# Single swaps in a minibinder against a TACK group hydrogenase maturation protease

The target was a hydrogenase maturation protease from the TACK group.

Target sequence: MSKKTAVIGLGNTLMADEGVGVKVVKELKKQALPPNVEVYEAGTPGLFLISLIEGFDKVILVDAVELKGPPGTIYRLSFEEGLFETSSPTSMHEIDAITALKIAKHTGKLPREVVIVGIEPKVVELGEGLSPEVEAAIPKAVKLLLNELKT

Starting binder sequence: SEQEEEDEKFIDYLVDVFSNPWLGIMRRGERVSSEEIRELVGMLSYLSGGLTEEELEESYRLLEGVNEMSEEELRRAFRRVFQIFIRAYRRNQ

Computed backbone of the complex, before any changes:
Amino acid sequence: MSKKTAVIGLGNTLMADEGVGVKVVKELKKQALPPNVEVYEAGTPGLFLISLIEGFDKVILVDAVELKGPPGTIYRLSFEEGLFETSSPTSMHEIDAITALKIAKHTGKLPREVVIVGIEPKVVELGEGLSPEVEAAIPKAVKLLLNELKT
Amino acid sequence: SEQEEEDEKFIDYLVDVFSNPWLGIMRRGERVSSEEIRELVGMLSYLSGGLTEEELEESYRLLEGVNEMSEEELRRAFRRVFQIFIRAYRRNQ
């Protein structure tokens, strides 16, 4: 029985460190991946995220996530275990993604397993390019994703 | 019922999440576009399994004039739109 898995890079590459999710999955695409794995550079899909995730057994979202850790910190969060709150807006696409997942859950379209691989941003403002700390996290995030995909 | 209570709480959440960004746009003197309205209603139709023609027309009518609404008016309009969505979803299961 083959588990169908998607890895989806989120973020706005025109907003400095908010583009890290897209850049991580660009690097992931260069790796040898199992045939049951699809990788998407989705950017900021809003509610269309629901149509991207529908039909997968497992989804891994890669995104900038602000949890007040040091810049470049990598988090592995289960959507169900996380019990995400909307306390303060940190990123528009992060809010949209959590909302999309909650709608998918309420409407029976949520994959059985949803993992969020988050990278702590440093600079979130208009501009291309990642801060050095966040850039340095990319190889580590790719390694974490490759390990995640072995299971 | 417990399901109705859960649906009402979820609708409350959706109202908060969707109202605040649109209110922010309008408070900056910008306008919510008809494309944004069409995208929202279209996605709700998709997620519910399909809104009827009457439900689509009502959803669009409820959001008509959004740029001239008060915060209270916008929240009421969203609440009605999300109620339509949830009822359609439950009907189409």

All structures and effects on binding described here were predicted by computer, and none was measured in a laboratory.

## 1. L47I

Binder L47, in helix 2, lay against target I50, I103 and K109 and was swapped for isoleucine. Computed binding was essentially unchanged, and the starting design remained the current lead. I47 met the same residues, suggesting that this mostly nonpolar patch accepted either isomer.

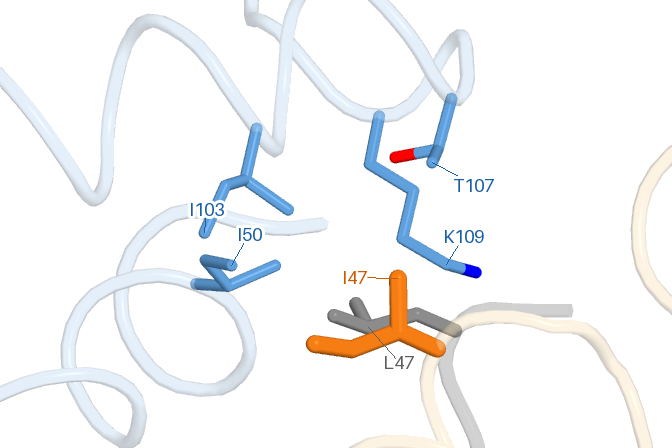
L47I with target I50, I103, T107 and K109, showing the old side chain in gray, the new one in orange and target residues in blue. The close-ups each come from a single predicted structure, whose polar contacts are dashed; the description keeps to bonds found in a majority of the models.

## 2. L14F

In helix 1, binder L14 rested on target I103 before its swap to phenylalanine. Computed binding went down, and the swap was dropped. The design could not be placed reliably on the target; a rigid ring may have been too bulky beside I103.

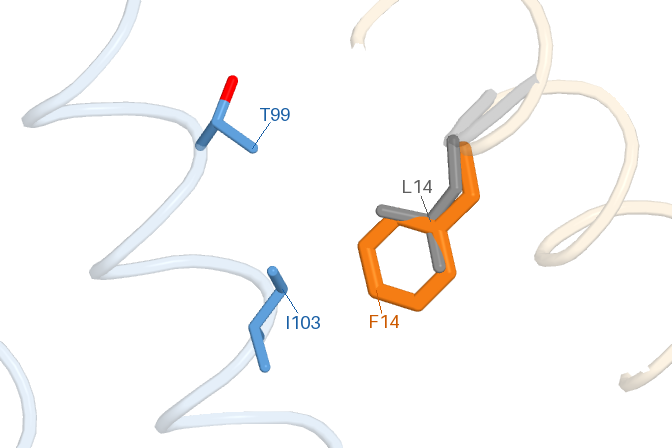
L14F overlaid on the earlier pose, with target T99 and I103.

## 3. F10L

Leucine replaced binder F10, a helix 1 residue touching target I103 and H106. Computed binding went down, so F10 was retained. The binding geometry became uncertain, perhaps because leucine lacks the broad, flat face that a ring offers these neighbours.

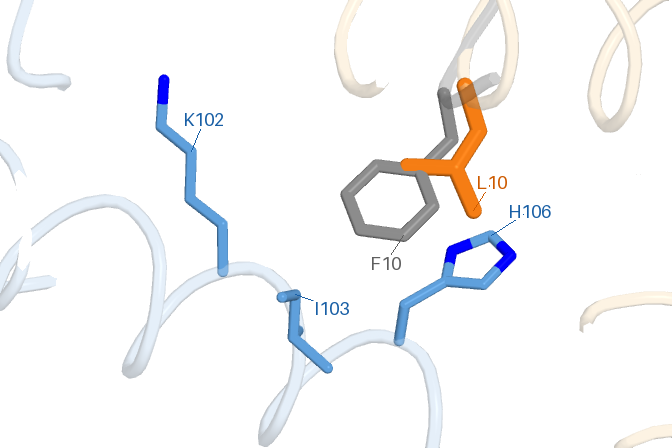
L10 in the F10L design, overlaid on the earlier pose, with target K102, I103 and H106.

## 4. F85Y

Binder F85, in helix 4, contacted target T107 and gained a hydroxyl by becoming tyrosine. This design was set aside after computed binding went down. No dependable arrangement of the complex emerged. A polar group may be costly here if it is sheltered from water without a partner.

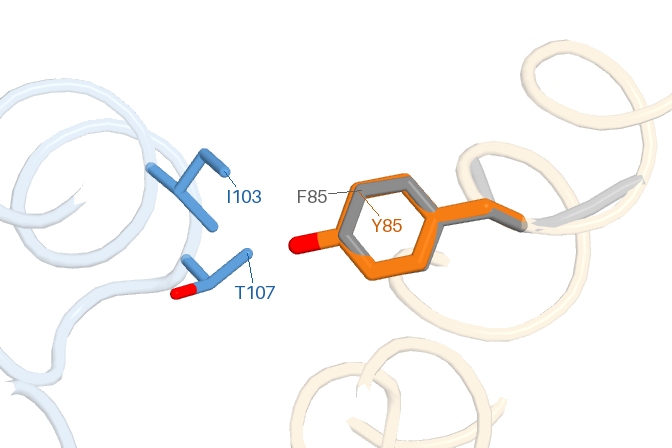
F85Y superposed on the earlier pose, with target I103 and T107.

## 5. E6R

Binder E6 in helix 1, which only grazed target H106, was swapped for arginine. Computed binding went down, and the current lead stood. The design had no well-defined placement. So marginal a contact did not explain the result, although a positive charge might be unwelcome near the target's lysines.

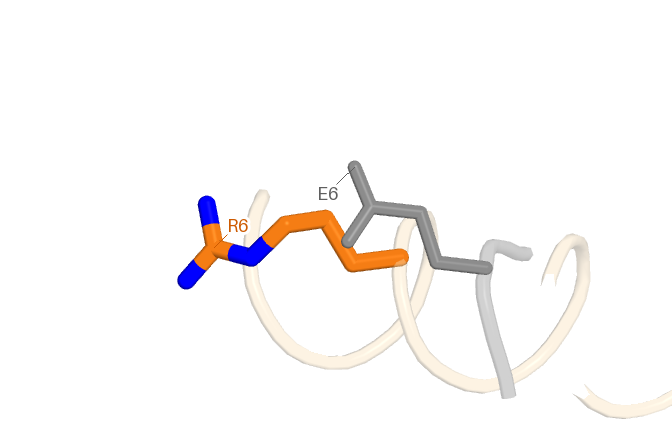
E6R, with no target residue near enough to be drawn.

## 6. V17L

Binder V17, further along helix 1, sat against target T99 and was lengthened to leucine. Computed binding went down, and valine stayed. The prediction did not settle on a trustworthy complex, possibly because there was little room for a larger side chain.

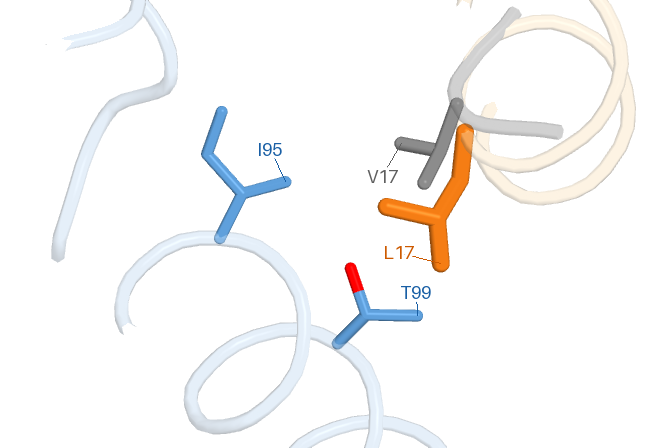
V17L overlaid on the earlier pose, with target I95 and T99.

## 7. V17I

The same binder valine, adjoining target T99, was next swapped for isoleucine, which keeps valine's branching near the backbone. Computed binding went down, and the swap was discarded. The placement was again unreliable. Since both leucine and isoleucine add a carbon, size seemed a likelier cause than branching.

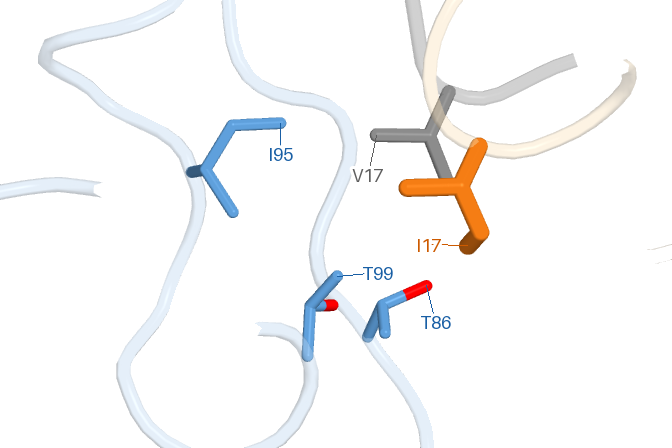
V17I with target T86, I95 and T99.

## 8. Y89H

Binder Y89, in helix 4, leaned on target T107 and hydrogen-bonded to its backbone; histidine took its place. Computed binding went up, making this design the current lead. H89 still rested on T107, but without the hydrogen bond. The smaller ring may have seated more easily, though the contacts alone did not account for the gain.

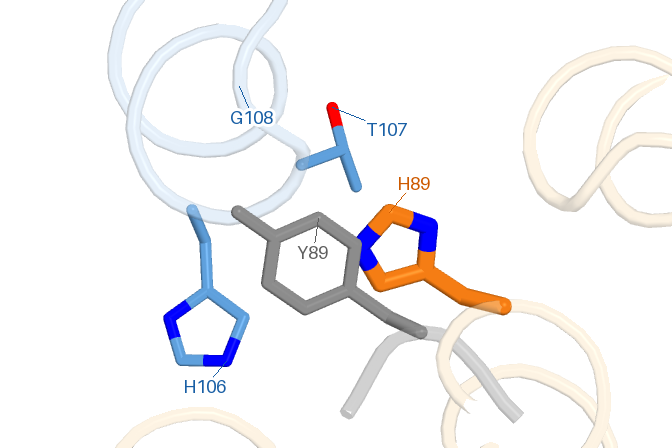
Y89H with target H106, T107 and G108.

## 9. F85K

In the current lead, binder F85 only brushed target T107. It was swapped for lysine. Computed binding went down sharply, and F85 was kept. The design lacked a credible bound position. As with tyrosine, added polarity was unfavorable, hinting that F85 supported the binder's own hydrophobic packing.

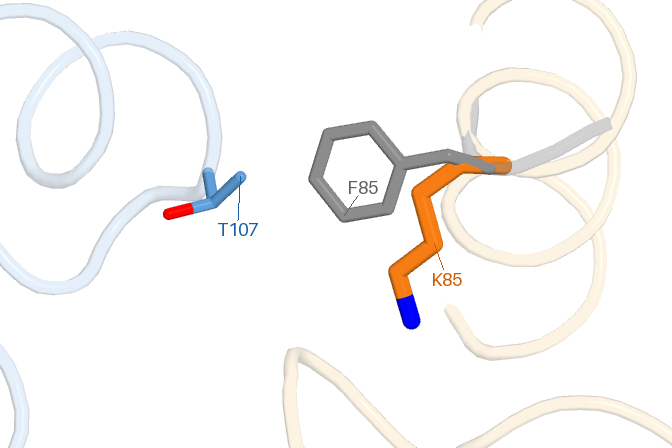
F85K superposed on the earlier pose, with target T107.

## 10. F10Q

Binder F10, now lying across target K102, I103 and H106, was swapped for glutamine. Computed binding went down by a large margin, leaving the current lead in place. No reliable complex was predicted. Leucine had removed the ring and glutamine also removed its nonpolar character, so both properties probably mattered.

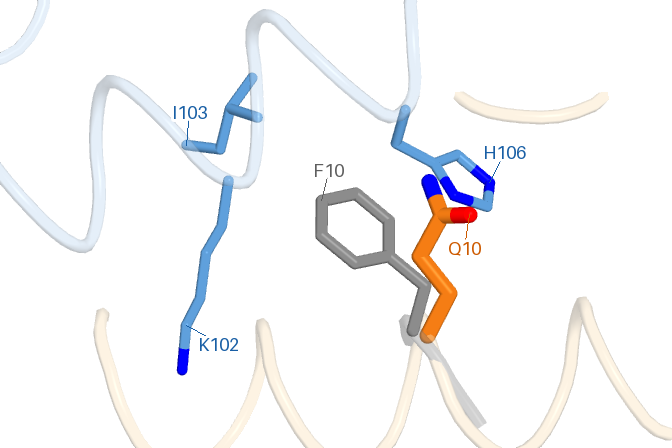
F10Q overlaid on the earlier pose, with target K102, I103 and H106.

## 11. L47I

With H89 present, binder L47 touched only target I50, and the isoleucine swap was repeated. Computed binding went up, and the design carrying H89 and I47 became the current lead. I47 reached target I50, I103, T107 and K109. Its branching near the backbone may have filled the patch better in this setting, and the contrast with design 1 suggested that a swap's value depends on the surrounding sequence.

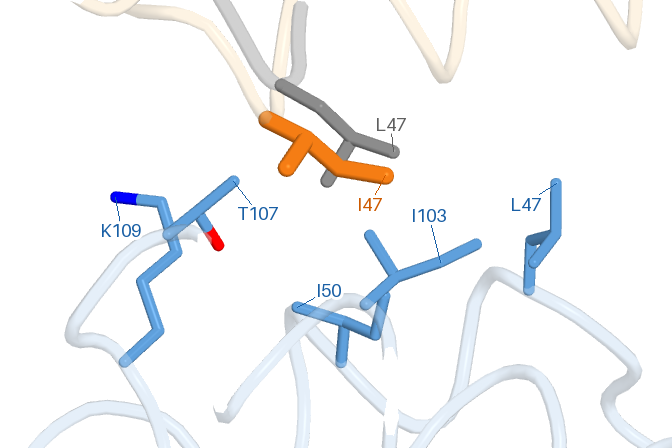
L47I with target L47, I50, I103, T107 and K109.

## 12. P21N

Binder P21, in helix 1, had no consistent contact with the target and was swapped for asparagine. Computed binding went up, and N21 joined I47 and H89 in the current lead. N21 hydrogen-bonded to the backbone of target loop residues M92 and E94. Elsewhere on the binder, I25 gained contact with target H93, R28 with M92, and E36 formed a hydrogen bond to H93.

Unlike proline, asparagine can donate hydrogen bonds, which suits exposed loop backbone. Removing proline's constraint on the helix may also have helped neighbouring residues approach the loop.

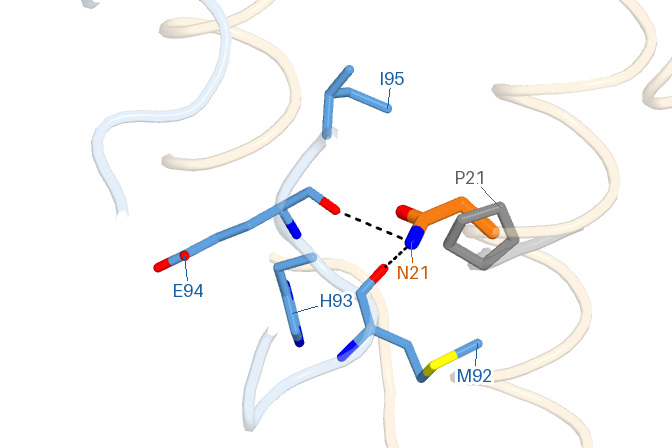
P21N with target M92, H93, E94 and I95, the old binder being overlaid on the new pose.

## 13. R31Q

Glutamine replaced binder R31, a loop residue in glancing contact with target H93. Computed binding stayed about level, and the swap was not adopted. Q31 made no lasting contact with the target, so the arginine had probably contributed little.

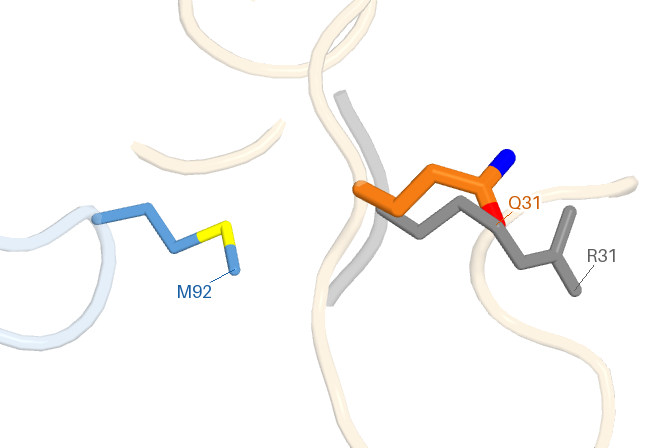
R31Q with target M92.

## 14. R90H

Binder R90, in helix 4, just reached target H106 and was swapped for histidine. There was no clear change in computed binding, and the current lead held. The shorter H90 found no regular partner on the target, consistent with a peripheral position.

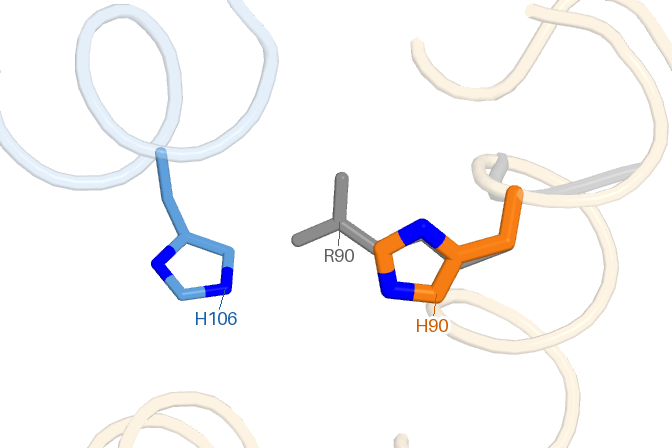
R90H with target H106.

## 15. E36R

Binder E36, in helix 2, both rested on and hydrogen-bonded to target H93. Arginine reversed its charge. Computed binding remained much the same, and E36 was retained. R36 only skimmed target E94. Binder Y13 also lost its packing against target T99, while binder N21 and R28 lost their links to target M92. These contacts appeared dispensable, unless the opposite charges of R36 and E94 offered some compensation.

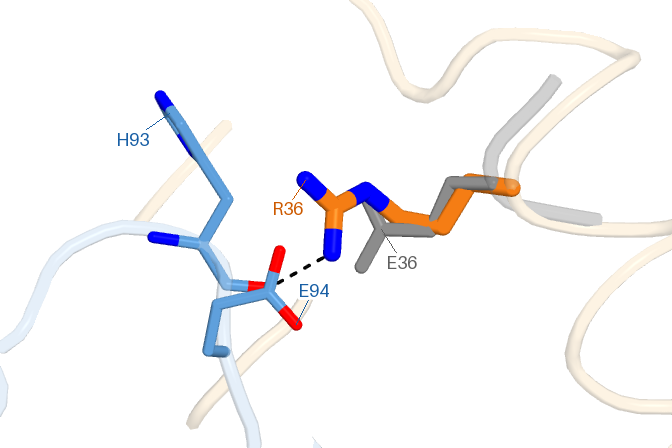
E36R with target H93 and E94.

## 16. G24A

Binder G24, in helix 1, lay at the very edge of target M92 and was swapped for alanine. Computed binding hardly moved, so the swap was not carried forward. A24 had no persistent target contact. Binder N21 and R28 let go of target M92, and binder I25 of target H93, again suggesting that these loop contacts were not essential.

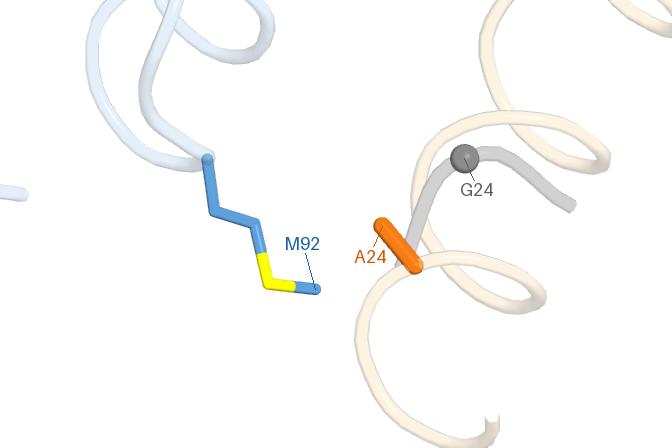
G24A with target M92.

## 17. I47Y

Binder I47, nestled among target I50, I103, T107 and K109, was swapped for tyrosine. Computed binding went down, and I47 stayed. Y47 kept contact with target I50 and K109 and hydrogen-bonded to target S51 and the backbone of target L47 and S51, but no longer packed against I103 or T107. Binder R90 gained a hydrogen bond to target H106.

The loop contacts lost in design 16 disappeared here too, but had cost little there. The likelier reason was that the long, polar-tipped ring fitted the patch poorly and its hydrogen bonds did not compensate.

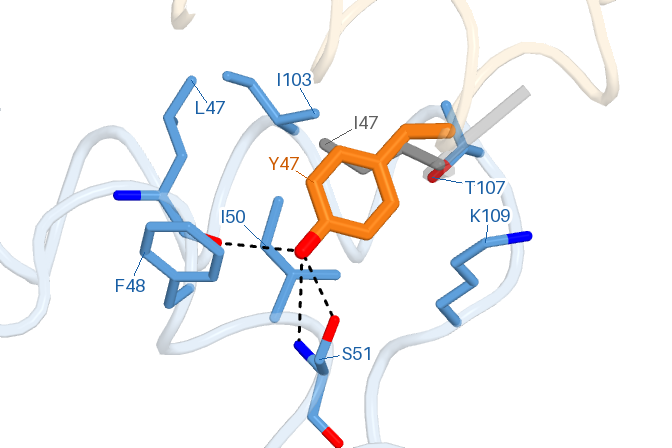
I47Y with target L47, F48, I50, S51, I103, T107 and K109.

## The final binder and what the predictions favored

The best design overall was design 12, carrying P21N, L47I and Y89H. Its computed binding was far above that of the starting binder, and its interface was predicted with confidence.

Final binder sequence: SEQEEEDEKFIDYLVDVFSNNWLGIMRRGERVSSEEIRELVGMLSYISGGLTEEELEESYRLLEGVNEMSEEELRRAFRRVFQIFIRAHRRNQ

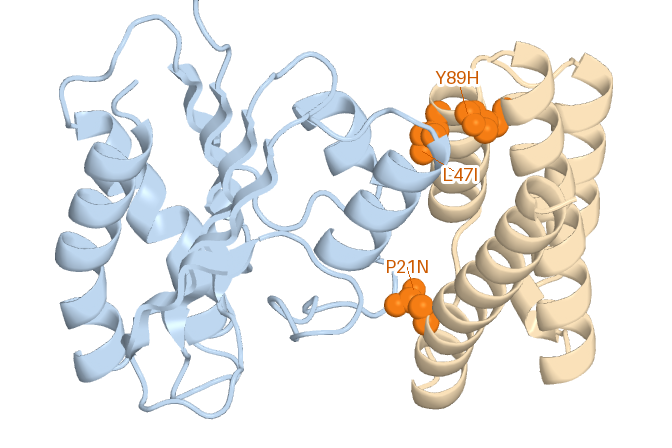
The final complex, with the target in pale blue, the binder in pale orange and side chains that differ from the start as orange spheres.

The predictions favored close, largely nonpolar packing on the target helix spanning T99 to T107. They preferred phenylalanine at binder position 10 against target K102, I103 and H106, leucine at 14 against I103, and histidine at 89 against T107. With H89 present, isoleucine at binder position 47 best suited the patch of target I50, I103, T107 and K109. Asparagine at binder position 21 supplied hydrogen bonds to the backbone of the target's M92–E94 loop, whereas binder positions 24, 31, 36 and 90 tolerated the swaps tried.

Other modelled contacts were never tested by a swap. Binder D7, Y13 and Y46 hydrogen-bonded to target H106, T99 and E54, respectively, while binder F18 covered target L47 and I95, and binder M43 covered target L47 and F48.

On the binder, the predictions argued against losing the ring at 10, adding bulk at 14, 17 or 47, adding polarity at 85, and placing arginine at 6. Overall, they favored side chains that fitted the target's surface over those that merely added hydrogen bonds.